An aspartate, a negative charge set on a β-strand, was the most distinctive residue of the site studied here on peptidase inhibitor I78 from Pseudomonadota. Near it lay threonines, loops bearing valines, and a helical glutamine. The binder was a nanobody of 115 residues. All structures and binding effects described here were computed, and none was measured.

Target, possibly one domain of the protein: MIRTATLMLPVALIACAPMPGPEAGVRCNADRVQALVGREAKPQVVERAKQRSGARTVRVIRPGQAVTMDFRSDRLNLDVDKVNTITAVRCG

Starting nanobody: QVQLQESGGGLVQAGGSLRLSCAASGSIENYLLWTWYRQAPGKQREWVATMYKDGRTNYASSVEGRFTLSRDNAKNTVYLQMNSLKPEDTAVYYCNLYMDGRHYWGQGTQVTVSS

This is the structural model for those sequences.
């Protein structure tokens, strides 16, 4: 007697892939916040930039401040102009 | 005052190409950012690409590798070359110039990508 129809293909196991978790905030990704260039650096915008980048800290840099000598891989830098508009974003 | 005029929109088949132009009238010597945005019906305005005064460019991840910014300083014009167009690129495309603490907007040009 042939009873070999046990091909219970476990396709369901593949369909249980979890949603991608947020990347741990070890690194800063400035590419995710390029859309904020041109926005005024209001507190809510600065906080959103920090969160989207994955940075643990954020620094707002005014015109004429020295460029970084200390690199921090978990810090987001927002360059602003005289009217507090974000003109560039970078990690470091 | 600065005025911006977009042109080059239209209907194109998927996989096709269009070149958008944004021409500025008036003096723009002090501009910092020249940006394209787009807005599809029922959706929020989306950042597409920015050209800095020094010539650096940044692109949204959804268009990187397919869209290219260039400019002609003699004509005060920025171009958005759009290749490998997809139906999801269908939107009104807006040009924005940021200068002297102010944003200047064009009226937009419609891009429609059919399958």

Residues were numbered sequentially along each chain, not by an antibody scheme. In the starting model, the binder's Leu33 (CDR1) rested on the target's Val37. Framework Trp47 lay against the target's helical Gln34 and Ala35, and Asn58 (CDR2) hydrogen-bonded to that glutamine. From CDR3, Tyr98 bonded to the target's Asp81 and Thr85, and His103 to the backbone of its Gly38. Each design was made from, and compared with, the best so far, called the incumbent. Mutations always refer to the binder.

All told, the Y52Q/D100G variant was predicted to bind much more weakly than the starting nanobody. Tyr52 (CDR2) had only grazed the target's Gln34, Val37, Thr87 and Ala88, and Asp100 (CDR3) had held no steady contact. Such sparse contacts did not explain why the variant lacked a reliable pose, and neither mutation could be singled out.

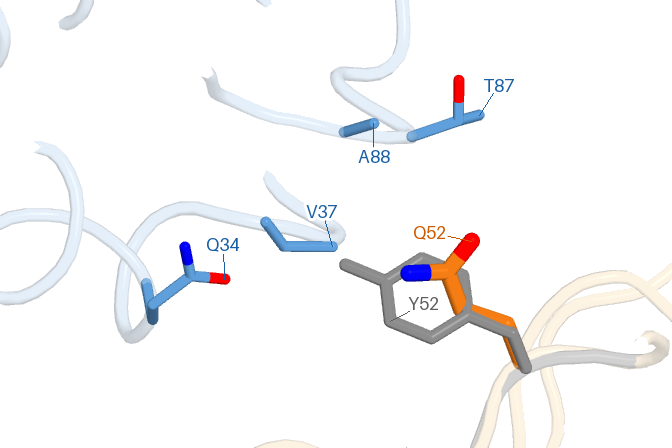
Y52Q beside the target's Gln34, Val37, Thr87 and Ala88, with the old side chain gray, the new one orange and target residues blue. Throughout, dashed lines are the polar contacts of just the one model drawn; the text follows the consensus of the predictions, so the two can differ.

The computed outcome of L33N was a large loss of binding. Leucine had covered the target's Val37, whereas the asparagine variant found no convincing placement. A polar amide was probably a poor partner for valine's methyl groups.

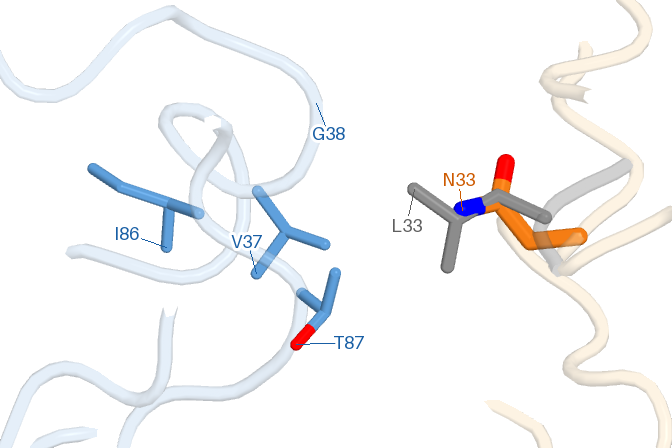
L33N near the target's Val37, Gly38 and Thr87.

L32D/Y98F sharply weakened predicted affinity, leaving the pose uncertain. It put a charge in CDR1 where Leu32 had brushed the target's Asp81 and Thr87, and removed the hydroxyl through which Tyr98 could bond to Asp81 and Thr85. Either charge repulsion or lost hydrogen bonds might have been responsible.

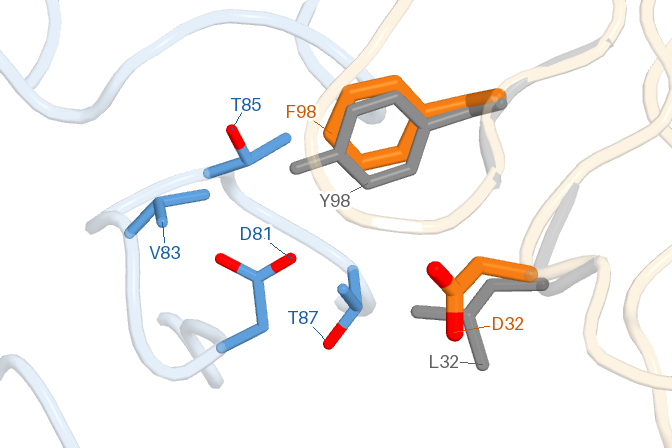
L32D/Y98F near the target's Asp81, Thr85 and Thr87.

Modelled engagement of the target by the Y98T variant waned greatly, and no dependable complex emerged. Threonine retained a hydroxyl, but was presumably too short to carry it to the target's Asp81 and Thr85.

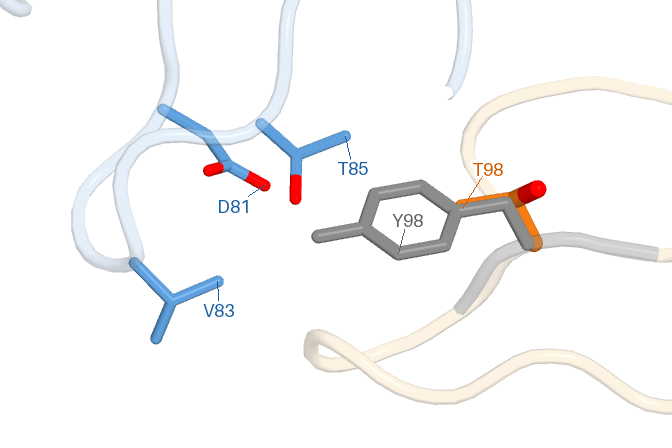
Y98T with the target's Asp81, Val83 and Thr85.

One would expect the Y98L variant to bind far more weakly than the incumbent. Leucine offered nonpolar bulk but could not reproduce tyrosine's hydrogen bonds to the target's strand residues, which may explain its unresolved pose.

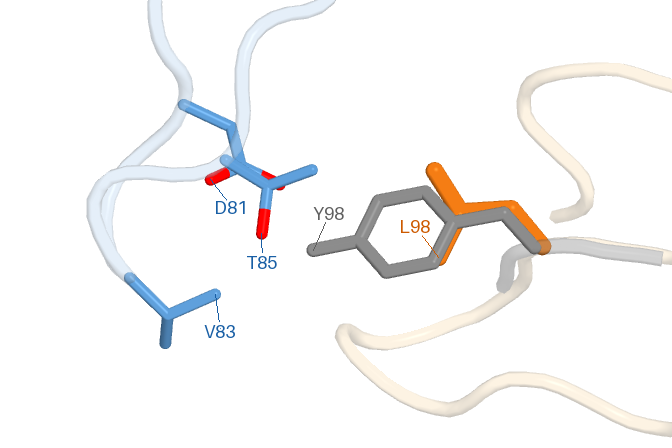
Y98L facing the target's Asp81, Val83 and Thr85.

In this binder, N58I boosted predicted binding. Isoleucine gave up asparagine's hydrogen bond to the target's Gln34 but still packed against it, while the binder's Tyr52 gained a bond to the backbone of the target's Thr87. Covering the glutamine apparently counted for more than bonding to it from this position. The variant became the incumbent.

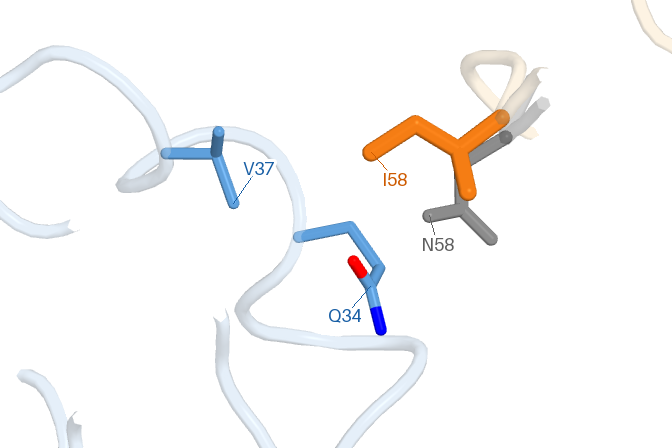
N58I beside the target's Gln34 and Val37.

All told, the I58Y/G101N variant was predicted to bind more strongly still. Tyr58 spread across the target's Asp31 as well as Gln34. In CDR3, where glycine had scarcely reached the target's Val83, Asn101 bonded to Asp81 and packed against Lys82 and Val83. The binder's Tyr52 exchanged its Thr87 bond for one to Gln34, and Tyr98 stopped packing on Asp81 while staying bonded to it. Either mutation could have supplied the gain, and both were carried forward.

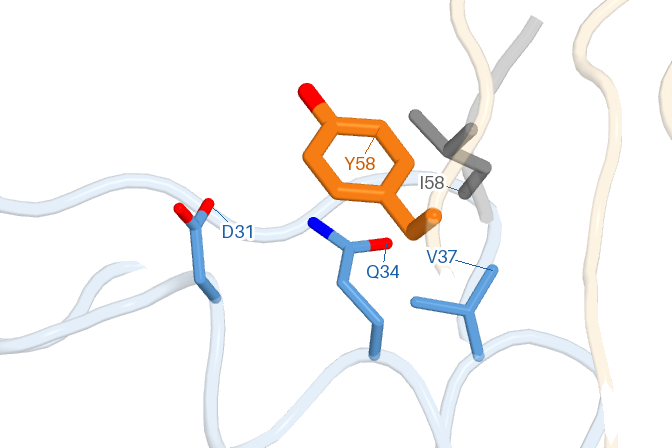
I58Y with the target's Asp31, Gln34 and Val37.

The predicted outcome of L33W/Y98H was a severe loss of binding, with no trustworthy pose. Tryptophan may have crowded the target's Val37, where leucine had fitted, or the shorter histidine may have failed to reach Asp81 and Thr85. The pair could not distinguish these explanations.

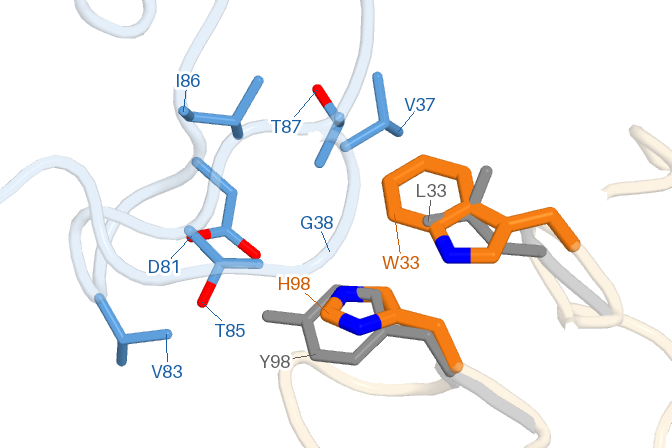
L33W/Y98H near the target's Val37, Gly38, Asp81 and Thr85.

Y58V/Y98N greatly weakened computed affinity. Smaller residues replaced both the ring lying on the target's Asp31 and Gln34 and the ring bonded to Asp81 and Thr85. The variant could not be placed with confidence, and either change might have sufficed.

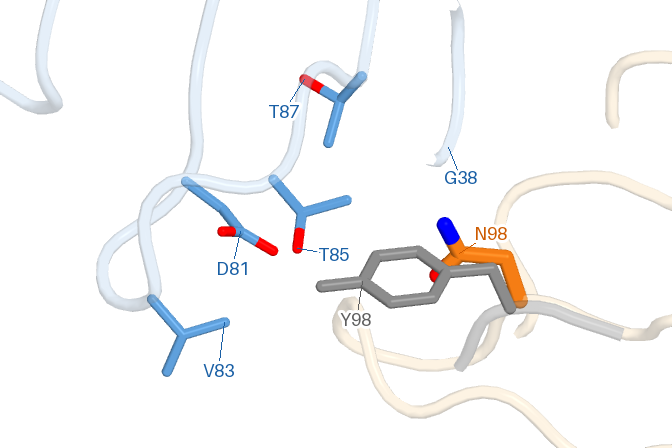
Y98N near the target's Asp81, Thr85 and Thr87.

Predicted engagement by the D100E/N101G variant persisted essentially unchanged, and the incumbent was retained. Neither acid at position 100 held a steady contact, and the restored glycine merely skimmed the target's Asp81 and Val83. Unless glutamate compensated, Asn101's contacts added little, suggesting that Tyr58 had provided most of the earlier gain.

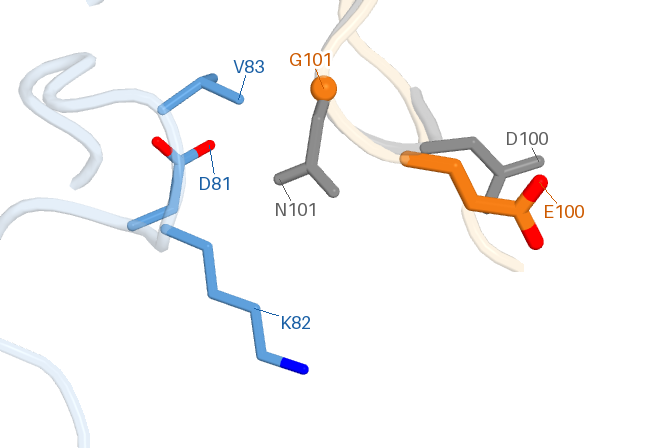
D100E/N101G beside the target's Asp81, Lys82 and Val83.

One would expect the L33V variant to bind much less tightly than the incumbent. Valine preserved leucine's nonpolar character, yet yielded no reliable pose. Being shorter, it probably fell short of the target's Val37, so hydrophobicity alone seemed insufficient.

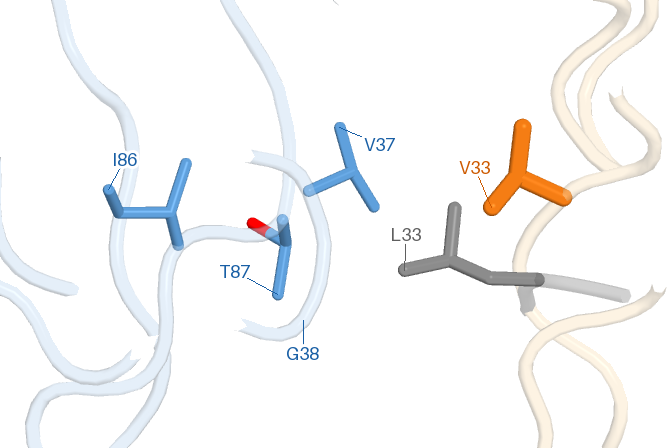
L33V near the target's Val37, Gly38 and Thr87.

In this binder, Y58N reduced modelled binding drastically. Restoring the original asparagine removed the ring covering the target's Asp31 and Gln34, consistent with a preference for more packing surface. The contacts did not explain why the pose became uncertain when the starting nanobody had accommodated this residue.

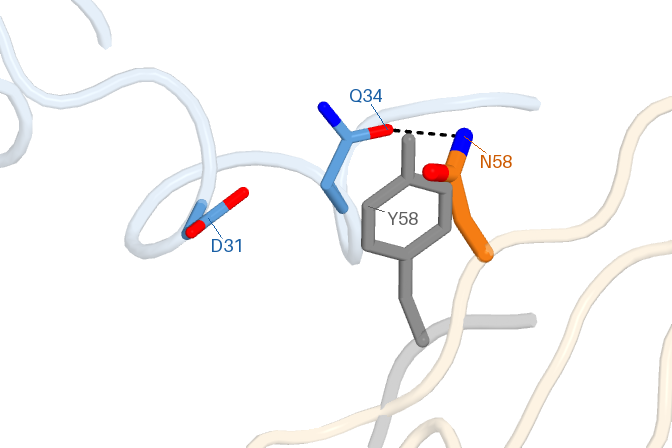
Y58N with the target's Asp31 and Gln34.

All told, the L33S variant was predicted to bind far more weakly, and it settled into no clear pose. Small and polar, serine presumably offered the target's Val37 neither leucine's reach nor its hydrocarbon surface.

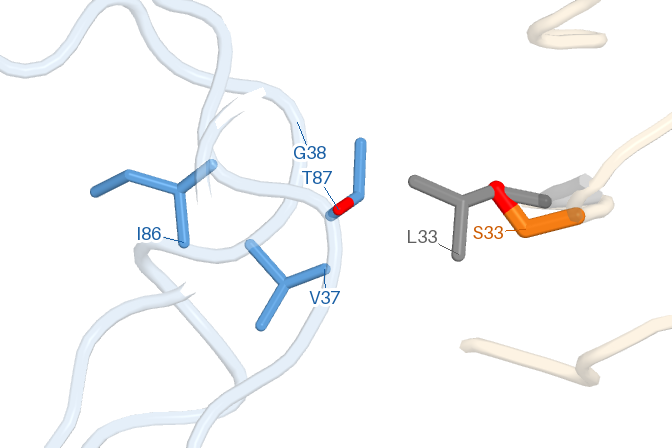
L33S near the target's Val37, Gly38 and Thr87.

The computed outcome of Y58Q was a large loss of binding, without a credible complex. Glutamine was longer than asparagine, but a flexible amide evidently could not replace a broad ring against the target's Asp31 and Gln34.

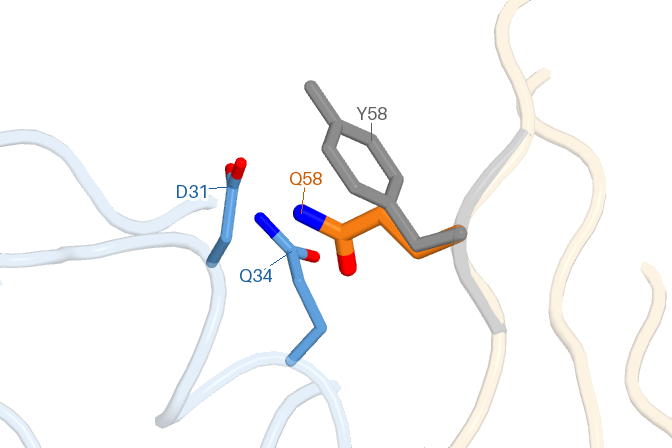
Y58Q facing the target's Asp31 and Gln34.

Y52F severely weakened predicted affinity and left the binder's placement in doubt. The mutation removed only the hydroxyl of a tyrosine that was by now bonded to the target's Gln34. That bond therefore appeared important, although the residue had started with only glancing contacts.

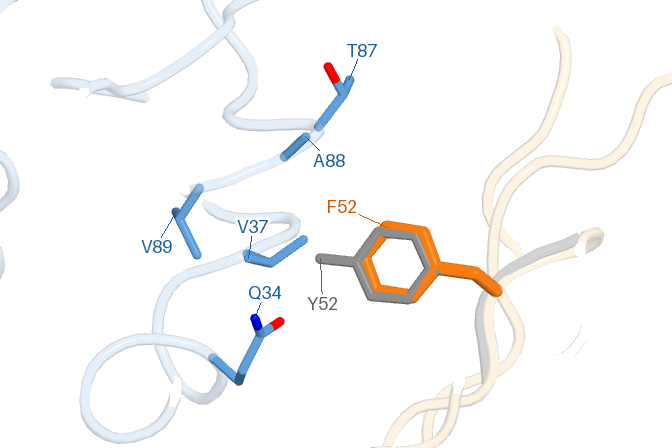
Y52F among the target's Gln34, Val37, Thr87 and Ala88.

Modelled engagement by Y98L, now made in the incumbent carrying Tyr58 and Asn101, waned steeply. Again there was no dependable pose. Improvements elsewhere apparently could not make up for tyrosine's bonds to the target's Asp81 and Thr85.

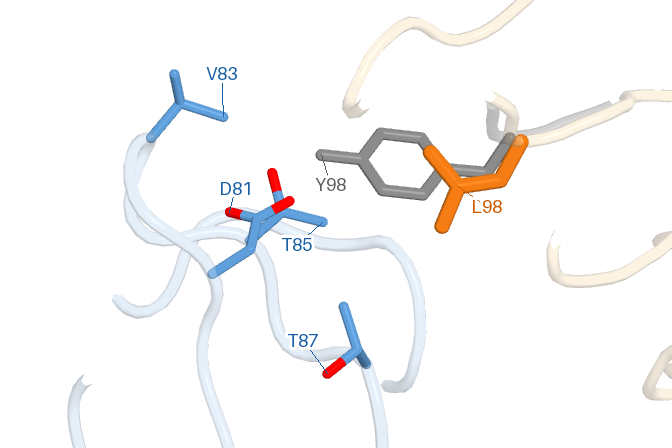
Y98L with the target's Asp81, Val83, Thr85 and Thr87.

One would expect the L33F variant to bind more tightly than the incumbent. Phenylalanine kept leucine's contact with the target's Val37 and extended to Gly38 and Thr87, while the binder's Tyr52 also came to rest on Val37. The larger, flat side chain probably filled the space between loop and strand more completely. This design became the incumbent.

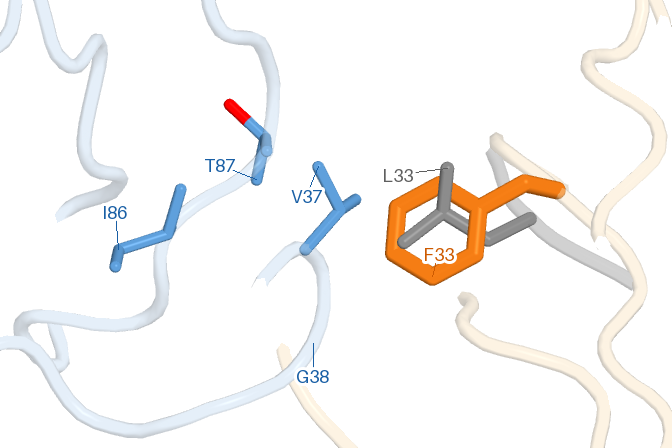
L33F against the target's Val37, Gly38 and Thr87.

In this binder, Y52W greatly reduced predicted binding. Tyrosine had bonded to the target's Gln34 and packed on Val37, whereas tryptophan lay against Thr87 and the pose shifted. The bulkier ring, lacking the hydroxyl, seemingly could not support the same arrangement.

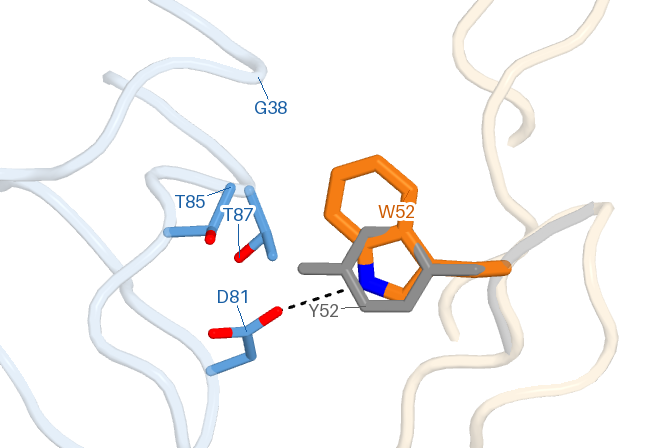
Y52W with the target's Gly38, Asp81, Thr85 and Thr87.

All told, the H103T variant was predicted to bind much more weakly. Histidine had both packed on the target's Gly38 and bonded to its backbone, but threonine made no lasting contact. Glycine leaves its backbone accessible, and threonine was probably too short to exploit it.

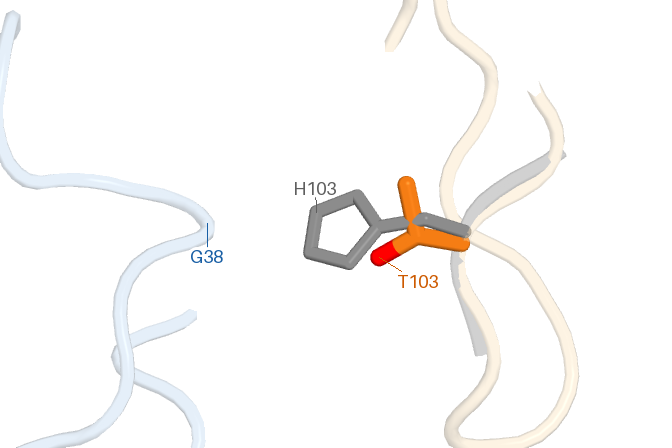
H103T beside the target's Gly38.

The best design overall thus carried L33F/N58Y/G101N. It was predicted to bind far better than the starting nanobody, with a confidently modelled interface.

Final nanobody: QVQLQESGGGLVQAGGSLRLSCAASGSIENYLFWTWYRQAPGKQREWVATMYKDGRTYYASSVEGRFTLSRDNAKNTVYLQMNSLKPEDTAVYYCNLYMDNRHYWGQGTQVTVSS

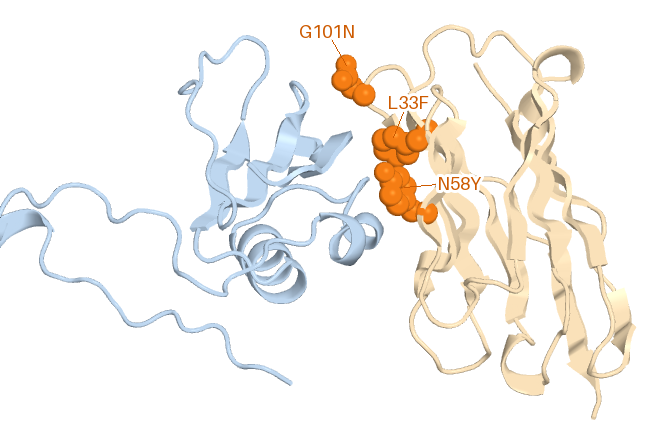
The final complex, with the target pale blue, the binder pale orange and side chains differing from the start as orange spheres.

For this target, the predictions favored aromatic side chains with the reach to cover its surface, and polar groups at particular points. The binder's position 33 did best with phenylalanine over the target's Val37, Gly38 and Thr87, and position 58 with tyrosine across Asp31 and Gln34. Hydrogen bonds appeared to matter most from Tyr98 to the target's Asp81 and Thr85, from Tyr52 to its Gln34, and from His103 to its Gly38 backbone. The binder's Trp47 on the helix and Leu32 on Thr87 added packing, though neither was tested alone, and Asn101 seemed optional.

The predictions disfavored small or polar residues at binder position 33, amides at 58, phenylalanine or tryptophan at 52, and shortening His103 to threonine. No design that replaced Tyr98 fared well.